# A nanobody against an archaeal HEPN domain-containing protein

The target was a HEPN domain-containing protein from Archaea.

Target sequence: MVKIEILLREGKVSRIGELEKERYVNFFFHSYKDNLQHCRFIIQEFPRWSIISGYYAMHDITKLFLAKAYKIKIDVQVHSTTIKALRGLIDNKGIIKLLEAGHNEFIHMANDLAEAKRERTKTQYFTGSNYMKSEYRARAQKFLNNKVEPFIAKMDILLEAKR

Starting nanobody, numbered sequentially along the chain: QVQLVESGGGLVQAGGSLRLSCAASGSRFSNGFIGWYRQAPGKERELVAAIDHKKSTLYADSVKGRFTISRDNAKNTVYLQMNSLKPEDTAVYYCNFMIEFPDPGFFGPASYWGKGTPVTVSS

The predicted pose of the binder on its target:
């Protein structure tokens, strides 16, 4: 388990000043709701973009929580540092596993794209519009239902407890 | 790296039209996904329209048939043509730009927001 003090010493996180905190908190309060709404709105027609938006909603609410409850922000290696910071500050394995699953889904999509670029001729059959859209719709729906929505619901509870 | 500037808002009477623009600076505009959002006073921000890099579009039910989103990749600009405007369309309009799949080894913010352009529709 990485202690938050180590992340501070390494410059991976920093403390937020009181004057900056209100703008930072307000930005992420609106941003996570917007990205979640975007994720739901576009899931059928743009499922790859829906997964991206849902993952950013998970990150936004986590950044909001870290700023609001602990007055810290993430400075470098945003995805891995965000997970490490949350793990070091809360004792809830279920929440941490959901955030890790979100990160893994995003990495999996990035690897799929890199693989498809390397096999351009072969991927014409694999990346045909109907095939790719249909596959990503199922992945996007599972991701929203099983990772994004449960994570947001749990983080909303933590945010209400901190006010 | 990407900056977004909305323009074209203002005061218009009900039944009138406005054309909003979202101009992007920086790279990768042609590969991006752009959404128009709006936020009325005291309400949550809502998605109005979206367009992907292949020019496929999606609209909120409340604006279908009245609003049209389009993009001009040569000018790095997305437009929202708003016709038959109603007082309930009064809001600050924001554009959002997302980059498809940044590299897995480094994840900076891949979603950018403009500062917004106010639209007021009077009766």
């Amino acid at each position: 388990m990485v202690k938050i003090e180590i992340l501070l010493r390494e410059g991976k996180v920093s403390r937020i000043g009181e004057l900056e905190k209100e703008r930072y908190v307000n930005f992420f309060f609106h941003s996570y709701k917007d990205n979640l709404q975007h994720c739901r709105f576009i899931i059928q027609e743009f499922p790859r973009w829906s997964i991206i938006s849902g993952y950013y909603a998970m990150h936004d609410i986590t950044k909001l929580f870290l700023a609001k409850a602990y007055k810290i922000k993430i400075d470098v290696q945003v995805h891995s540092t965000t997970i490490k910071a949350l793990r070091g500050l809360i004792d809830n394995k279920g929440i941490i596993k959901l955030l890790e699953a979100g990160h893994n889904e995003f990495i999996h999509m990035a690897n799929d794209l890199a693989e498809a670029k390397r096999e351009r001729t072969k991927t014409q059959y694999f990346t045909g519009s109907n095939y790719m859209k249909s596959e990503y719709r199922a992945r996007a729906q599972k991701f929203l239902n099983n990772k994004v929505e449960p994570f947001i619901a749990k983080m909303d509870i933590l945010l209400e407890a901190k006010r | 790296q990407v900056q977004l500037v909305e323009s074209g808002g203002g005061l218009v009477q009900a039944g009138g039209s406005l054309r909003l623009s979202c101009a992007a600076s920086g790279s990768r505009f042609s590969n991006g996904f752009i959404g128009w959002y709006r936020q009325a006073p005291g309400k949550e921000r809502e998605l109005v329209a979206a367009i992907d890099h292949k020019k496929s579009t999606l609209y909120a039910d409340s604006v279908k048939g009245r609003f049209t989103i389009s993009r001009d990749n040569a000018k790095n600009t997305v437009y929202l043509q708003m016709n038959s405007l109603k007082p309930e369309d009064t809001a600050v309009y924001y554009c959002n730009f997302m980059i498809e799949f940044p590299d897995p080894g480094f994840f900076g913010p891949a979603s950018y927001w403009g500062k917004g352009t106010p639209v007021t529709v009077s009766s």

Every structure and binding outcome here was predicted by computer, and none was measured in an assay.

## CDR3 and the surface around target W49

Round 1 tested the E100D and P102T variant, whose predicted binding was on par with the starting baseline. In the binder's CDR3, the shorter D100 kept the salt bridge to target R48 and still lay against W49, while position 102 traded target F106 for L113. With the charge pair preserved and one hydrophobic neighbor exchanged for another, little seemed to have changed. Neither swap was kept.

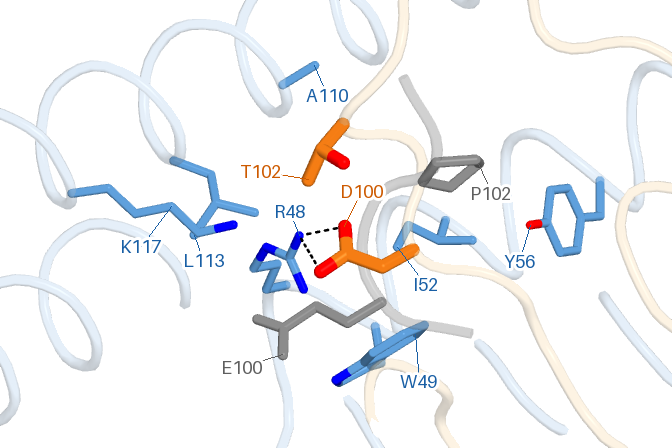
E100D and P102T near target R48, W49 and L113, with old side chains in gray, new ones in orange and target residues in blue. Each close-up shows one of several predicted models, with close polar atoms joined by dashes; a bond that most other predictions lack is treated as absent in the text.

Round 2 checked D52E, T57S and E100Q in silico, and they looked like a downgrade. The neutral Q100 stayed against target W49 but gave up the R48 salt bridge. In CDR2, E52 left target F46 to hydrogen-bond with W49, and S57 lost the threonine's faint contact with F46. The pose also shifted, and binder L47 came off target H38. Losing a charge pair without adding hydrophobic surface may have contributed, but no swap was isolated.

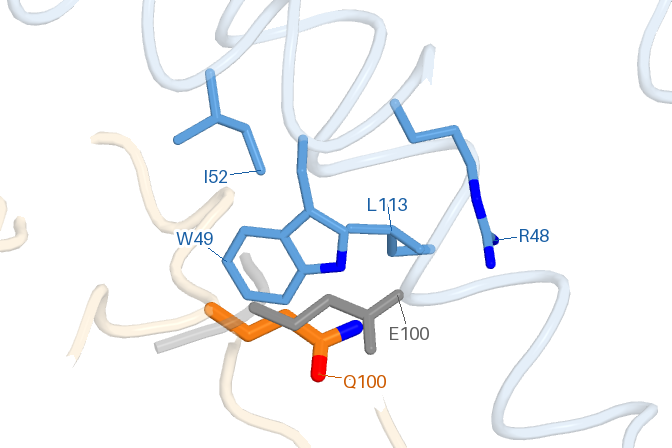
E100Q beside target R48, W49, I52 and L113.

When E100L and F107W went into the binder in round 3, predicted affinity rose, and the pair became the baseline. L100 also gave up the R48 salt bridge, but it nestled against target W49, A110 and L113, a nonpolar patch that plausibly suited leucine better than an acid. Further along CDR3, F107 had touched target H79, H103, F106 and I107, whereas W107 rested only on V78. The credit could not be divided, but the salt bridge was evidently dispensable.

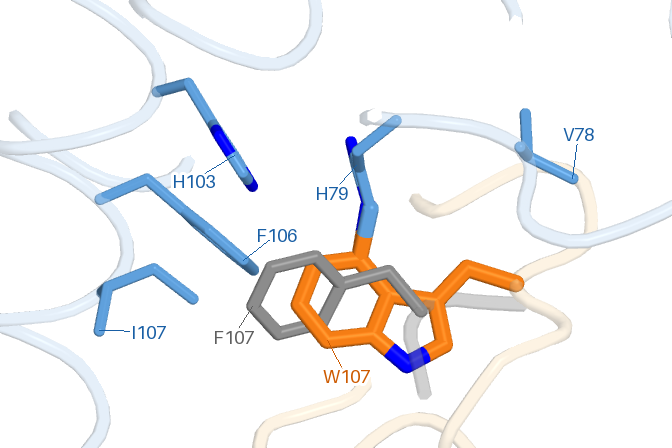
F107W among target V78, H79, H103, F106 and I107.

Round 4 assessed M98L, F106E and P109L, and the binder was predicted to outperform the baseline. The pose shifted. Binder F106 had only grazed target Q77 and V78, but E106 lay against Q77 and H79 and hydrogen-bonded to the backbone of V78, H79 and S80. A carboxylate is a natural partner for exposed backbone amides. L109 moved from target F27 to I52 and Y56 and, having the amide hydrogen that proline lacks, was well suited to its new backbone hydrogen bond with Y56. L98 drew back from target H38, W49 and S53.

Elsewhere, binder W107 gained a backbone hydrogen bond to target H79, while the hydrogen bonds from binder Y37 to target H38 and binder I99 to target Y56 disappeared. The gain may have come from reseating the whole loop, and all three swaps were carried forward.

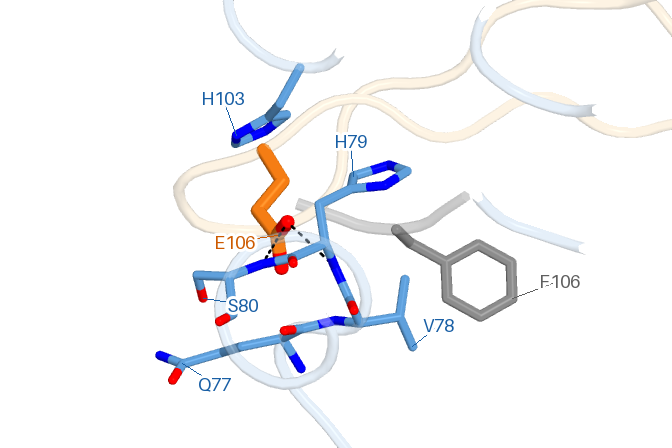
F106E by target Q77, V78, H79, S80 and H103, with the old binder laid onto the new pose.

## The aromatic face and the flanks of CDR3

With N31Y, F33R and Y59K in place in round 5, the binder was predicted to fall far below the baseline. In CDR1, F33 had sat among target H38, I42, F46 and W49, and R33 retained only F46 and W49. Placing a charge in that largely aromatic cluster was a likely cost. Y31 gained contact with target W49, A114 and K117, while K59 in CDR2 lost the tyrosine's light touch on F41. The blame could not be assigned to one swap.

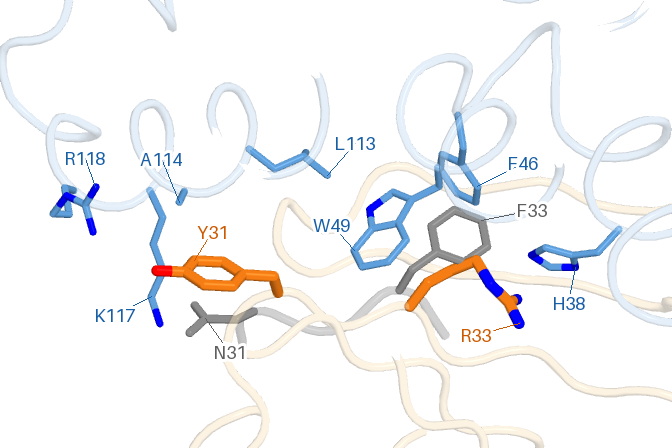
F33R and N31Y near target H38, F46, W49, A114 and K117.

In round 6 it was the G108V variant under test, and its predicted binding was stronger than the baseline's, so it was kept. The contacts explained little. Glycine had brushed target Y56 and H79, and valine merely brushed Y56 and Q77. Framework L47 gained a backbone hydrogen bond to target Q37, while binder E106 lost its bond to V78. A branched residue may have stiffened CDR3 in a useful shape.

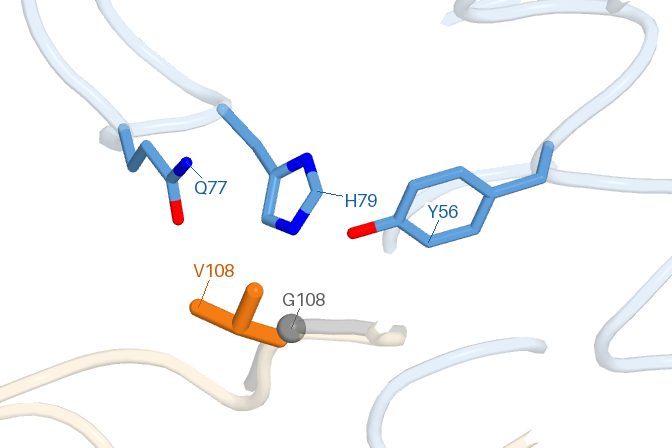
G108V beside target Y56, Q77 and H79.

The computational check of L58G and L98N in round 7 looked like a wash, and the baseline stood. In CDR2, L58 had covered target F41, I42, E45 and F46, whereas glycine only skimmed E45 and F46. N98 stayed as loosely engaged with target H38 and W49 as the leucine had been. Losing so much packing at no clear cost was surprising, and the contacts did not account for it.

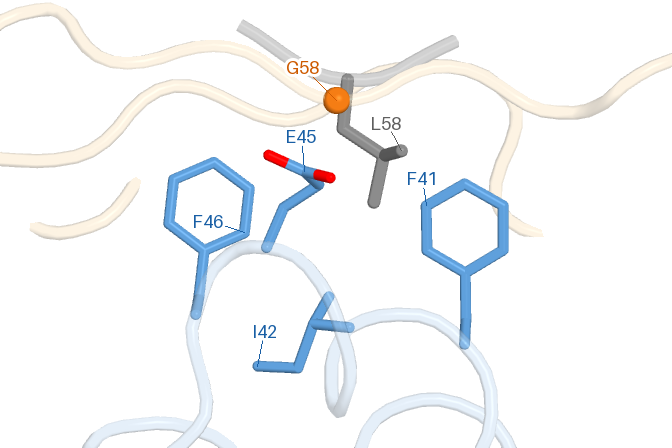
L58G opposite target F41, I42, E45 and F46.

Putting N31G, F33H and W107A into the binder in round 8 lowered predicted affinity. By then, W107 lay across target F106, A110, N111 and A114 and hydrogen-bonded to N111. Alanine kept only the F106 contact and the backbone bond to target H79. H33 preserved the phenylalanine's neighbors and added a hydrogen bond to target H38, and G31 lost only a slight contact with W49. Removing the broad indole ring was therefore the likeliest cause, though it was not tested alone.

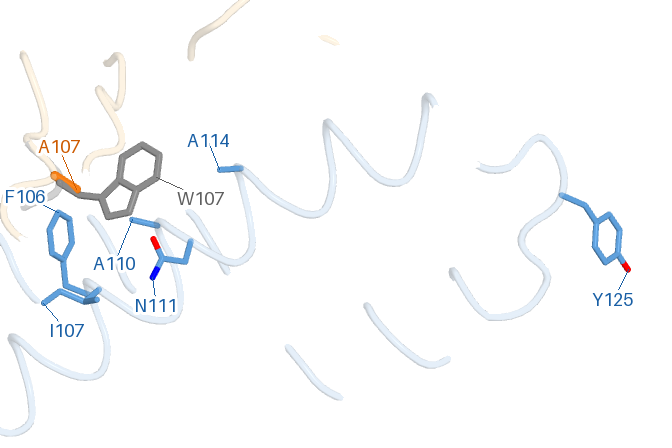
W107A against target F106, I107, A110, N111 and A114.

Round 9 assessed R28S and L109G, and the binder underperformed the baseline in the prediction. Position 28 in CDR1 had no lasting contact either way. G109 gave up the leucine's packing against target I52 and Y56 and its backbone bond to Y56, bonding to H79 instead. The pose shifted, and framework R45 lost its salt bridge to target D34 and, like L47, its backbone bond to Q37. L109 had apparently helped hold the binder in position.

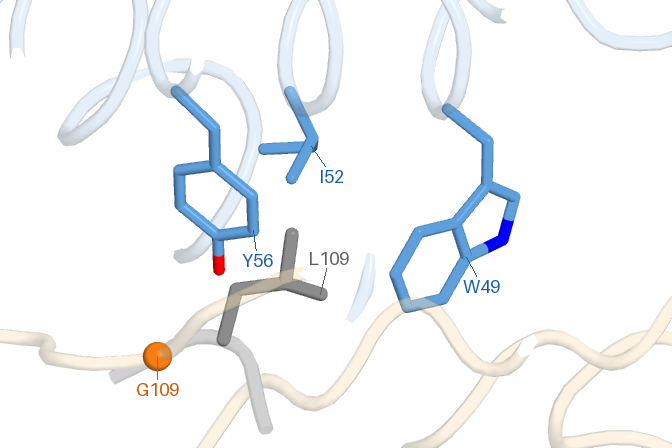
L109G next to target W49, I52 and Y56.

With S56G in place in round 10, the binder matched the baseline's predicted binding, and the swap was not adopted. This CDR2 serine had leaned on target F46, which glycine hardly reached. That small contact seemed to contribute little.

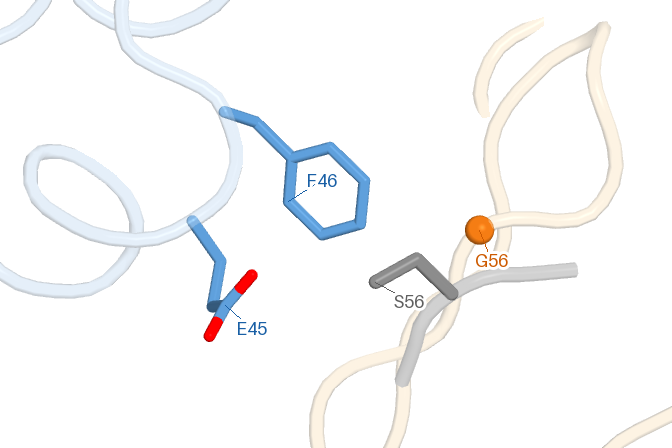
S56G near target E45 and F46.

Round 11 concerned the Y59N and L109Y variant, whose computed binding was weaker than the baseline's. N59 grazed target F41 much as the tyrosine had. Y109 still lay against target I52 and Y56 and added a hydrogen bond to N35, but it lost the backbone bond to Y56, just as glycine had. Leucine may have been the size that allowed both packing and backbone bonding, although an effect of Y59N could not be excluded.

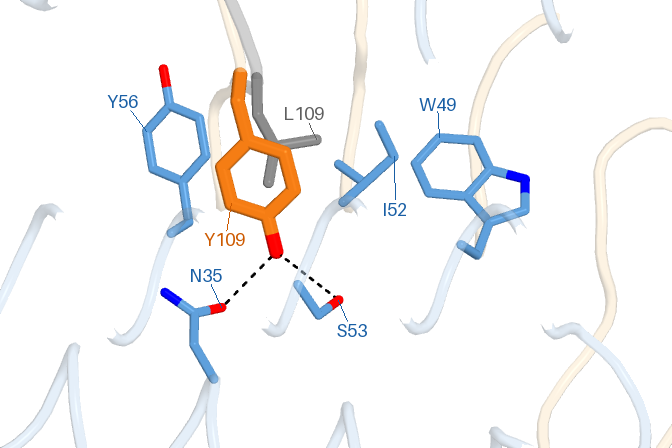
L109Y among target N35, W49, I52, S53 and Y56.

## The rim near target R120 and the neighboring loop contacts

Checked in silico in round 12, N31I, H53S and A110Y looked like an upgrade and became the baseline. Each made a new contact around the edge of the interface. Binder I31 exchanged a faint touch on target W49 for packing against K117, whose long aliphatic stem can suit isoleucine. Binder positions 53 and 110 had been idle, but the serine now hydrogen-bonded to target R120 and the tyrosine to Q77. These additions probably helped, in unknown shares.

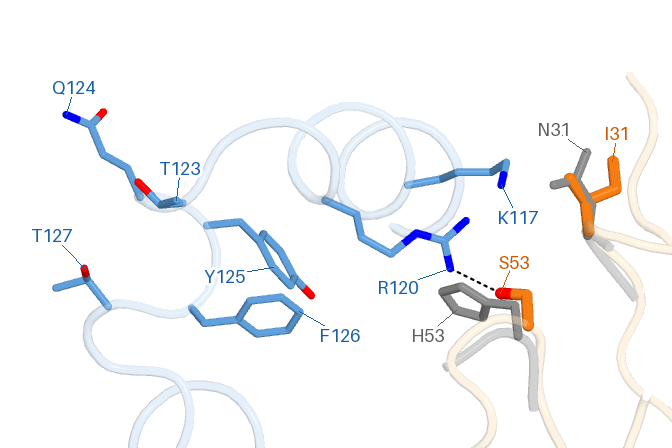
N31I and H53S near target K117, R120 and Y125.

When S56G, Y59D and E106L went in for round 13, predicted affinity fell sharply. L106 still touched target H79 but could not replace the glutamate's hydrogen bond to its backbone, and it lost V78. D59 lost its slight contact with target F41, and framework R45 and L47 lost their backbone bonds to Q37. G56 again slipped off target F46, but that had been harmless on the earlier baseline, so suspicion fell on E106L and Y59D.

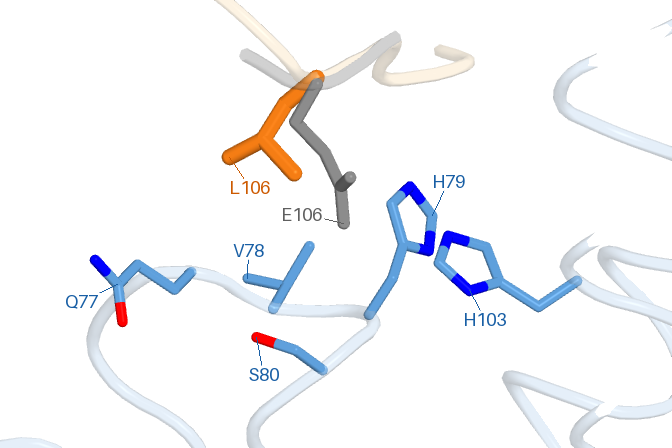
E106L beside target Q77, V78, H79 and S80.

Round 14 assessed K54D and L58N, both in CDR2, and the binder was predicted to underperform the baseline. K54 had lain against target R120 and hydrogen-bonded to Y125, though close to the like charge of R48. D54 formed a salt bridge with R120, which looked attractive on paper. Meanwhile, N58 kept target E45 and F46 but lost F41 and I42, and binder S56 and A60 came off the same hydrophobic face.

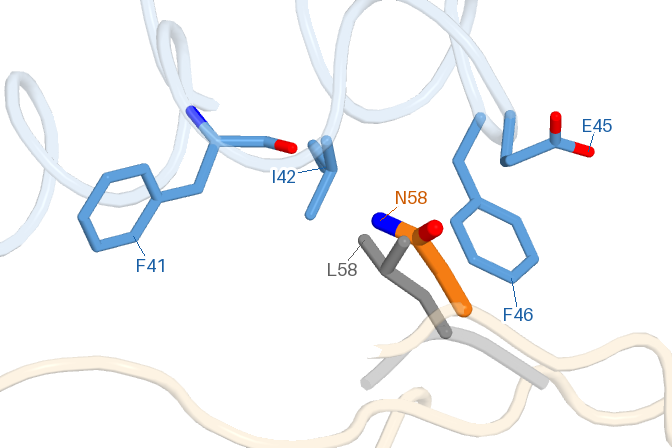
L58N opposite target F41, I42, E45 and F46.

With K54D alone in round 15, the binder matched the baseline in the prediction, and the lysine stayed. This time D54 made no persistent contact, so relief from target R48 may have offset the loss of R120 and Y125. That pointed to L58N, or the combination, as the problem in the previous round. Since glycine had been tolerated at binder position 58, lost packing seemed an insufficient explanation. A polar amide beside the hydrophobic face may have cost more than a gap.

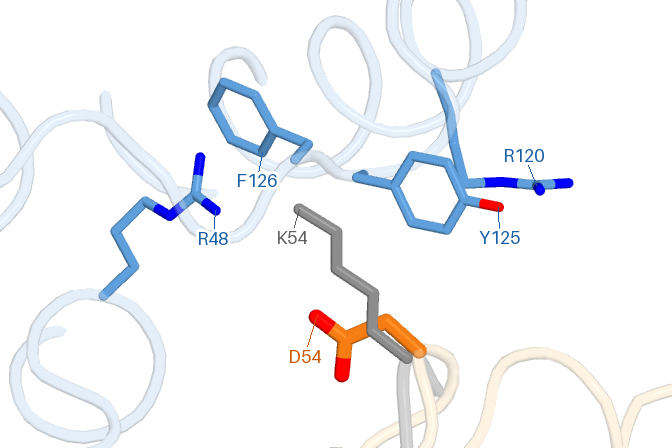
K54D near target R48, R120 and Y125.

In round 16 it was the K54Y, L98Y and L100W variant under assessment, and its predicted binding was far weaker than the baseline's. Y54 stayed on target R120 and hydrogen-bonded to the backbone of A116 and K117. The loosely engaged position 98 now pressed against target W49, I52, S53 and Y56, with hydrogen bonds to N35 and S53. W100 kept target W49 and A110 but exchanged I52 and F106 for L113. The pose shifted, and binder I31, L47 and E106 all lost contacts. Large rings at 98 and 100 may have crowded the center and displaced the binder, despite their new interactions.

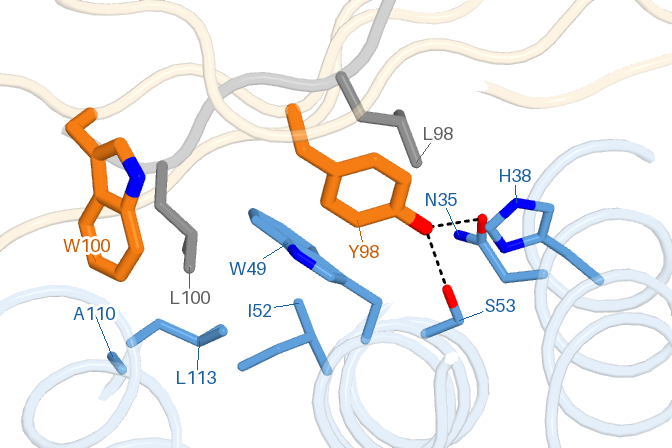
L98Y and L100W among target N35, H38, W49, I52, S53, A110 and L113.

## The assembled interface

The best design overall was the round 12 baseline, carrying N31I, H53S, M98L, E100L, F106E, F107W, G108V, P109L and A110Y. It was predicted to bind far better than the starting nanobody, with a confidently modelled interface.

Final sequence: QVQLVESGGGLVQAGGSLRLSCAASGSRFSIGFIGWYRQAPGKERELVAAIDSKKSTLYADSVKGRFTISRDNAKNTVYLQMNSLKPEDTAVYYCNFLILFPDPGEWVLYSYWGKGTPVTVSS

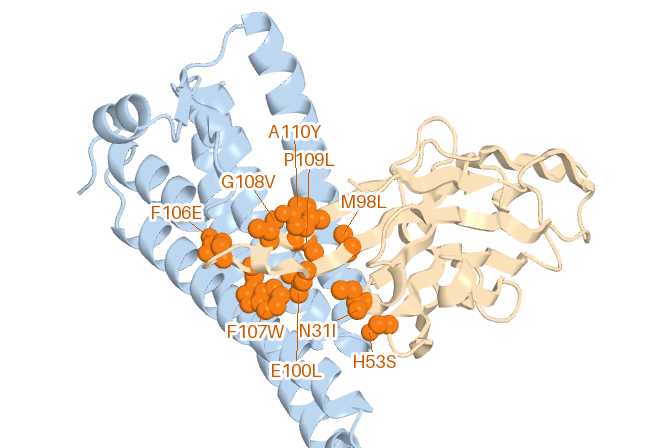
The whole final complex, with the target in pale blue, the binder in pale orange and side chains that differ from the start as orange spheres.

The predictions favored an interface carried largely by CDR3, though most of the evidence came from grouped swaps. They favored medium-sized hydrophobic residues at binder 100, against target W49 and I52, and at 109, against I52 and Y56. They also favored a broad aromatic at binder 107 over target F106, A110, N111 and A114, and an acid at 106 facing the H79 backbone. Valine in place of glycine at 108 was the only gain traced to a single swap.

Outside CDR3, the favored design kept binder F33 in the cluster of target H38, I42, F46 and W49, with framework R45 and L47 engaging D34 and Q37. At the rim, it had a hydrophobic residue at binder 31 and hydroxyl groups at 53 and 110. Binder positions 54 and 56 tolerated the swaps tested alone.

The predictions argued against a charge at binder 33, asparagine at 58, large rings at 98 and 100 together, leucine at 106, alanine at 107, and glycine or tyrosine at 109. Every variant that replaced binder Y59 also fared worse, although that position was never isolated. Extra contacts alone were a poor guide, and the modelled target favored side chains that fitted its hydrophobic patches while preserving the backbone hydrogen bonds around them.